Client: How does an antibody grip a site where greasy side chains sit beside a helix carrying both positive and negative charges? The target is a DUF559 domain-containing protein from Planctomycetota.

Target sequence: MQPRKHRIPPEKTAQARSLRRDAPFPERILWRRLRGGQMGGHRFRRQHVVGPYIADFFCPDASLVIELDGLSHEGCHEYDAVRSRYMEDCGLRVVRFSNDEVVQNVDDVVYRIGLEVGLPP

Starting antibody Fv: VH: QVQLQQPGAELVKPGASVKLSCKASGYTFTYYPMNWVKQRPGQGLEWIGNIFPSIGLTNYNERFKSKATLTVDTSSSTAYMQLSSLTSDDSAVYYCARKDIYPAFPVYWGQGTLVTVSA VL: EIVMTQAAPSVPVTPGESVSISCRSSKSLLRSDGVNLLYWFLQRPGQSPQLLIYRASNRQSGVPDRFSGSGSGTAFTLRISRVEAEDVGVYYCLQTLEFPRTFGAGTKLELK

Consultant: It has to cover the nonpolar surface while finding partners for the polar groups it buries. All structures and binding effects here are predictions from modelled interfaces, not measurements. Numbering is sequential along each chain. Antibody residues are marked heavy or light, and the rest are the target's.

Client: The first step combines heavy P33→A, K99→Q and Y102→E. Heavy P33 rests on C90, heavy K99 grazes D89, and heavy Y102 lies against V82 and R85. What happens?

Consultant: The modelled interface improves, and this becomes the parent, the design that further mutations build on. In a shifted pose, heavy E102 forms a salt bridge with R85, heavy Q99 meets Y86, and the heavy A33 backbone hydrogen-bonds to Y86. Charge pairing and a backbone NH, which proline lacks, may both contribute.

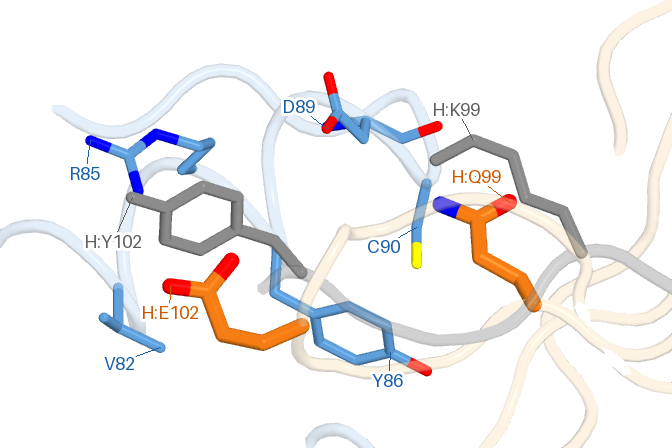
Heavy Y102→E and K99→Q near V82, R85, Y86, D89 and C90, with old side chains gray, new ones orange and target residues blue. These views use one predicted model apiece and draw its polar contacts as dashes; the text follows the consensus of the predictions, so the two can differ.

Client: What about heavy F52→R with light R55→Y? The phenylalanine sits among V50, G51, Y86, C90 and L92, and the arginine is near the like-charged R85.

Consultant: That scores far below the parent, with no reliable pose. Burying a charge in a nonpolar patch is a plausible cause, though the mutations are not separated.

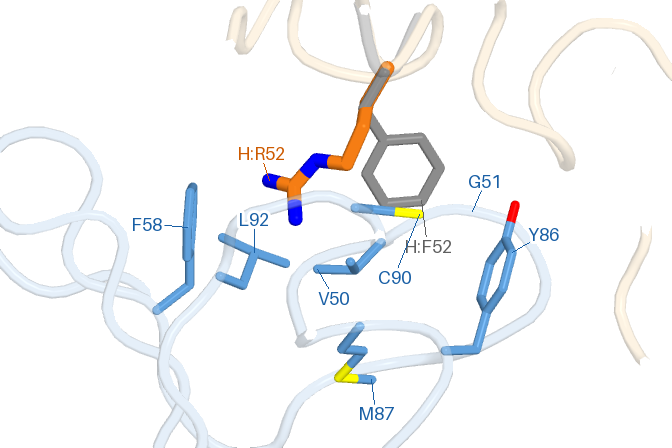
Heavy F52→R, laid onto the parent's pose, among V50, F58, Y86, C90 and L92.

Client: And heavy Y32→W, heavy E102→W and light R31→E? Heavy Y32 brushes Y86, heavy E102 pairs with R85, and light R31 leans on R85 despite their matching charges.

Consultant: Together they are expected to hurt badly. The placement is too uncertain to read contacts, but tryptophan cannot keep the salt bridge, and the added bulk may fit poorly.

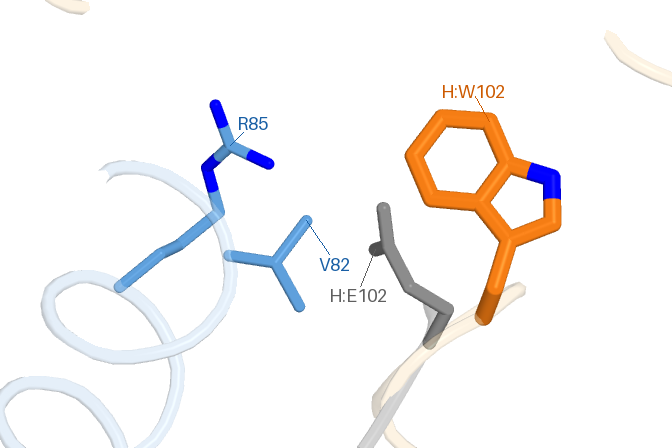
Heavy E102→W beside V82 and R85, overlaid on the parent's pose.

Client: Heavy P106 has no steady contact with the target. What does heavy P106→L do?

Consultant: It gives a better predicted binder and is carried forward. The leucine makes no steady contact either. Light F99 gains packing on D89, while heavy A33, I101 and A104 lose some packing. These contacts do not explain the gain; perhaps CDR-H3 settles differently without the proline.

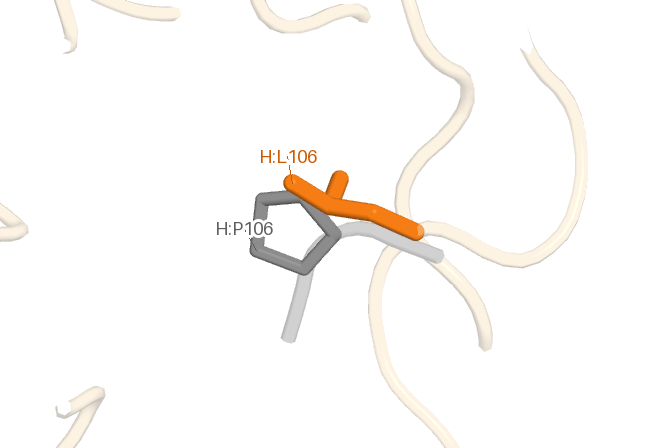
Heavy P106→L, with no target residue close enough to draw.

Client: Next come heavy E102→L, light R31→S and light R101→Y. The glutamate touches V82 and pairs with R85, light R31 lies on R85, and light R101 hydrogen-bonds to the D89 backbone.

Consultant: The modelled interface deteriorates sharply. The pose moves, heavy L102 finds no steady partner, and light S31 hardly reaches R85, although light Y101 keeps the backbone bond. A looser hold on R85 probably matters.

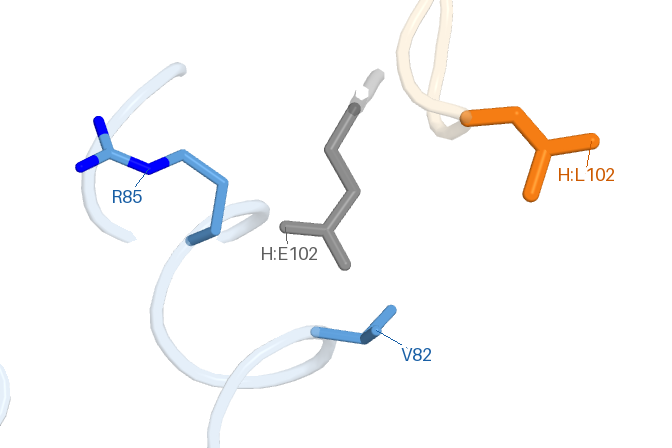
Heavy E102→L beside V82 and R85.

Client: Suppose we take heavy F52→Q, I101→V and E102→D. These residues contact the nonpolar patch, Y86, and V82 with R85, respectively.

Consultant: The result scores below the parent. In an altered pose, heavy Q52 hydrogen-bonds to Y86 and touches C90, and heavy V101 stays on Y86. Heavy D102 touches R85 without a salt bridge and sits near the negative D89, suggesting that reach matters as well as charge.

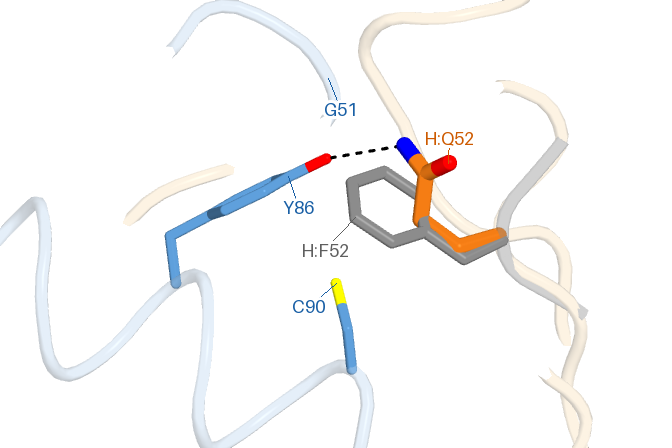
Heavy F52→Q near G51, Y86 and C90, with the parent laid onto the new pose.

Client: How about heavy A33→P, Q99→L and E102→Y? In the parent, heavy A33 bonds to Y86, heavy Q99 to the D89 backbone, and heavy E102 to R85.

Consultant: This is a poorer predicted binder. The pose shifts and all those polar links go. Heavy P33 rests on C90, heavy L99 has no steady contact, and heavy Y102 packs on V82 and R85 while making a backbone bond with D89. The replacements apparently fail to compensate.

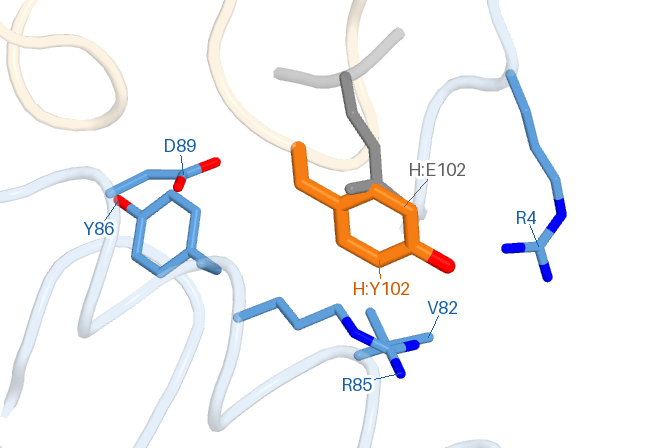
Heavy E102→Y near V82, R85, Y86 and D89, with the parent superposed on the new pose.

Client: Consider heavy Y32→L, F52→Y and L57→Q. Heavy Y32 skims Y86, heavy F52 covers the nonpolar patch, and heavy L57 lies on G91 and L92.

Consultant: They are expected to hurt considerably. Heavy L32 still skims Y86, but the antibody shifts: heavy Y52 meets Y86, D89 and C90, heavy Q57 meets C90 and G91, and heavy I55 leaves F58 and L92. The added polar groups may suit this greasy surface poorly.

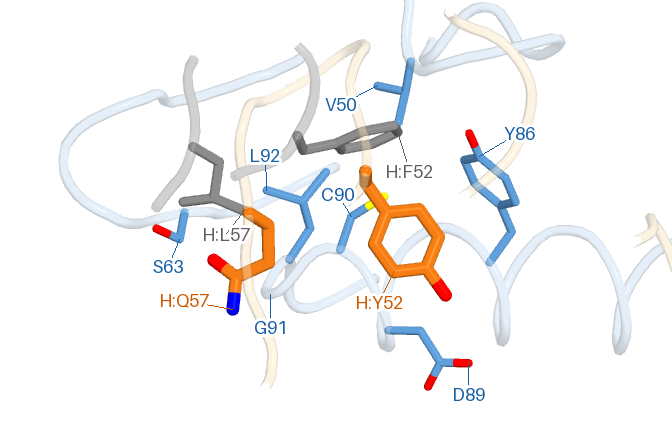
Heavy F52→Y and L57→Q near V50, Y86, D89, C90, G91 and L92.

Client: And heavy L57→I alone, where the leucine touches G91 and L92?

Consultant: The modelled interface deteriorates. Isoleucine keeps L92 but trades G91 for S63, while light R101 gains a salt bridge with D89. The side chains are equal in size, so branching nearer the backbone probably fits less well.

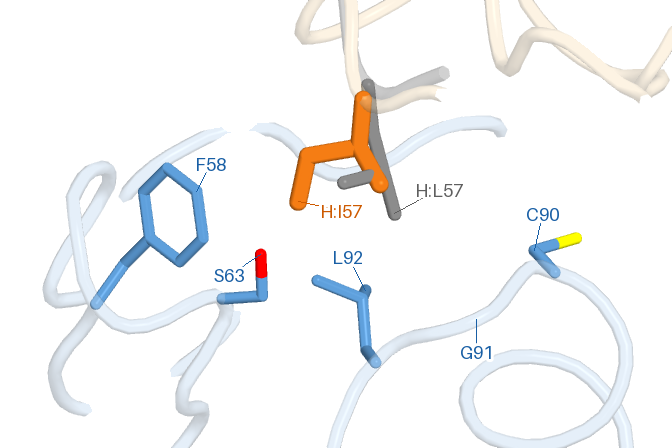
Heavy L57→I near S63, G91 and L92.

Client: Heavy I101 packs against Y86. How does heavy I101→L fare?

Consultant: It scores far below the parent. Leucine still touches Y86, while neighbouring heavy E102 trades packing on V82 for R85. That modest change hardly explains so large a loss, though isoleucine's shape may position the loop.

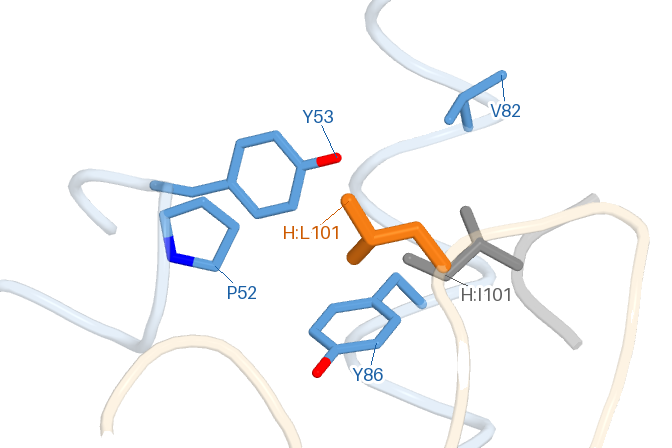
Heavy I101→L among P52, Y53, V82 and Y86.

Client: What of heavy T28→Y with I101→N? The threonine has no steady contact, and the isoleucine is on Y86.

Consultant: That makes a much poorer predicted binder. Heavy Y28 finds no steady partner and heavy N101 stays on Y86, but heavy A33 loses its bond and heavy E102 again leaves V82. Asparagine may likewise lack the shape needed here.

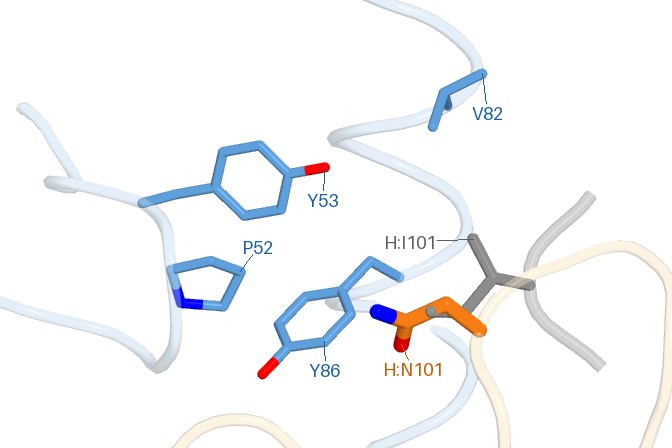
Heavy I101→N among P52, Y53, V82 and Y86.

Client: Take heavy Y31→T, heavy I55→L and light R31→I. The tyrosine covers G51 and P52 and makes a backbone bond to Y86, the isoleucine touches V50, F58 and L92, and the arginine lies on R85.

Consultant: The modelled interface deteriorates greatly. Heavy T31 keeps the bond but loses P52, heavy L55 loses V50, and light I31 lets go of R85. Thinner packing in several places is the likely cost.

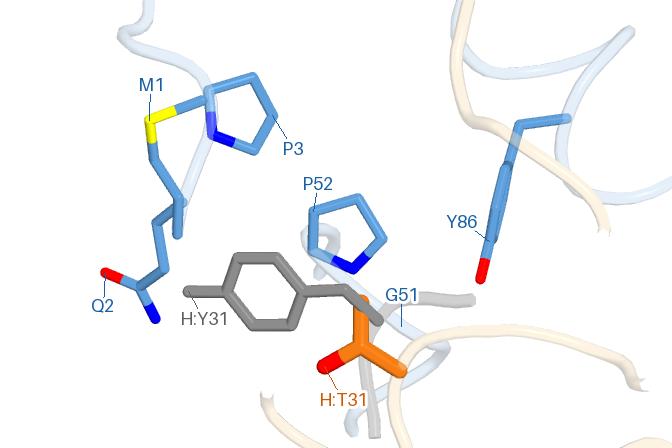
Heavy Y31→T near G51, P52 and Y86.

Client: And heavy Y32→I, heavy A33→T and light F99→L? Heavy Y32 is just within reach of Y86, heavy A33 bonds to it, and light F99 rests on D89 and G91.

Consultant: The set is expected to hurt severely, and no dependable pose emerges. Branched side chains might distort heavy CDR-H1, or the lost light-chain ring might matter, but there are no contacts to decide.

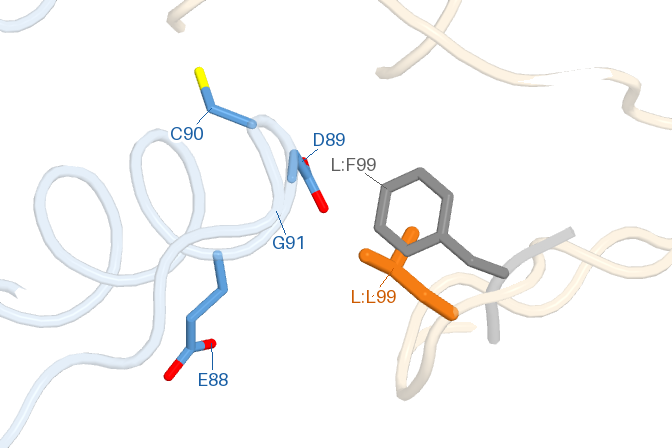
Light F99→L near E88, D89, C90 and G91.

Client: What about heavy F52→L with light F99→Y? The heavy-chain ring contacts V50, G51, Y86, C90 and L92, and the light-chain ring D89 and G91.

Consultant: This scores above the parent and replaces it. Heavy L52 keeps only C90, while light Y99 hydrogen-bonds to the D89 backbone and packs on C90 and G91. The new bond may outweigh the lost packing, or leucine may fit more easily; neither mutation is tested alone.

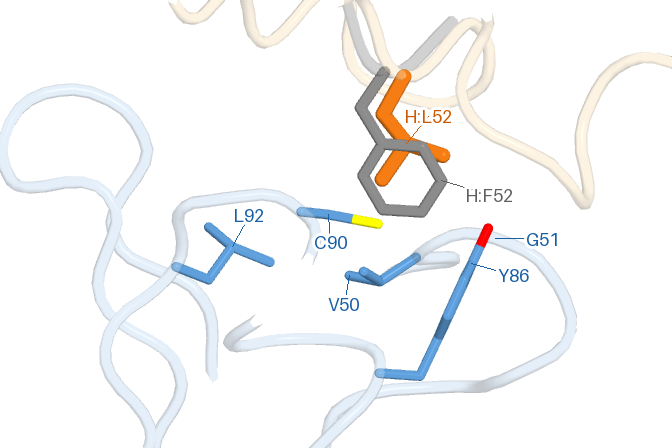
Heavy F52→L among V50, G51, Y86, C90 and L92.

Client: Which design comes out best overall?

Consultant: That one, a far better predicted binder than the start, with a confidently modelled interface. It carries heavy P33→A, F52→L, K99→Q, Y102→E and P106→L, plus light F99→Y.

Final sequence: VH: QVQLQQPGAELVKPGASVKLSCKASGYTFTYYAMNWVKQRPGQGLEWIGNILPSIGLTNYNERFKSKATLTVDTSSSTAYMQLSSLTSDDSAVYYCARQDIEPAFLVYWGQGTLVTVSA VL: EIVMTQAAPSVPVTPGESVSISCRSSKSLLRSDGVNLLYWFLQRPGQSPQLLIYRASNRQSGVPDRFSGSGSGTAFTLRISRVEAEDVGVYYCLQTLEYPRTFGAGTKLELK

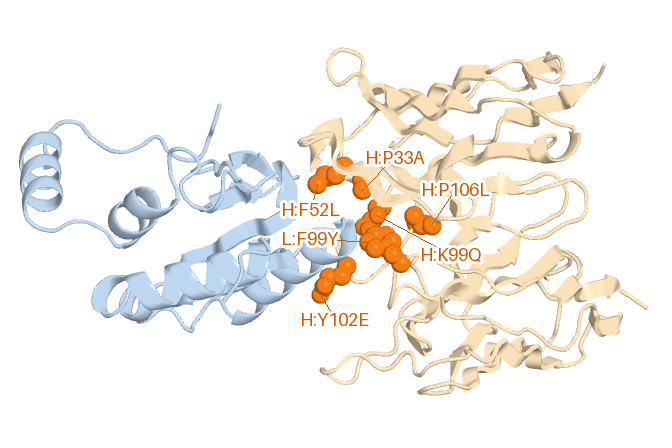
The final complex, with the target pale blue, the antibody pale orange and the changed side chains as orange spheres.

Client: So what does this target want?

Consultant: The predictions favor nonpolar cover for V50, F58, C90, G91 and L92, supplied by heavy L52, I55 and L57. They favor the ring of heavy Y31 over G51 and P52, heavy I101 against Y86, and heavy A33 with its backbone free to bond to Y86. R85 suits the acidic heavy E102 and light D33, while the D89 backbone takes hydrogen bonds from heavy Q99, light Y99 and light R101. Away from the contacts, leucine is preferred to proline at heavy 106.

They disfavor swapping leucine and isoleucine at heavy 57 or 101, where even equal size does not preserve the predicted binding. More tentatively, since these mutations come in groups, avoid polar or charged side chains at heavy 52, giving up the glutamate at heavy 102, and replacing heavy Y32 or light R31, even though the latter shares the charge of R85.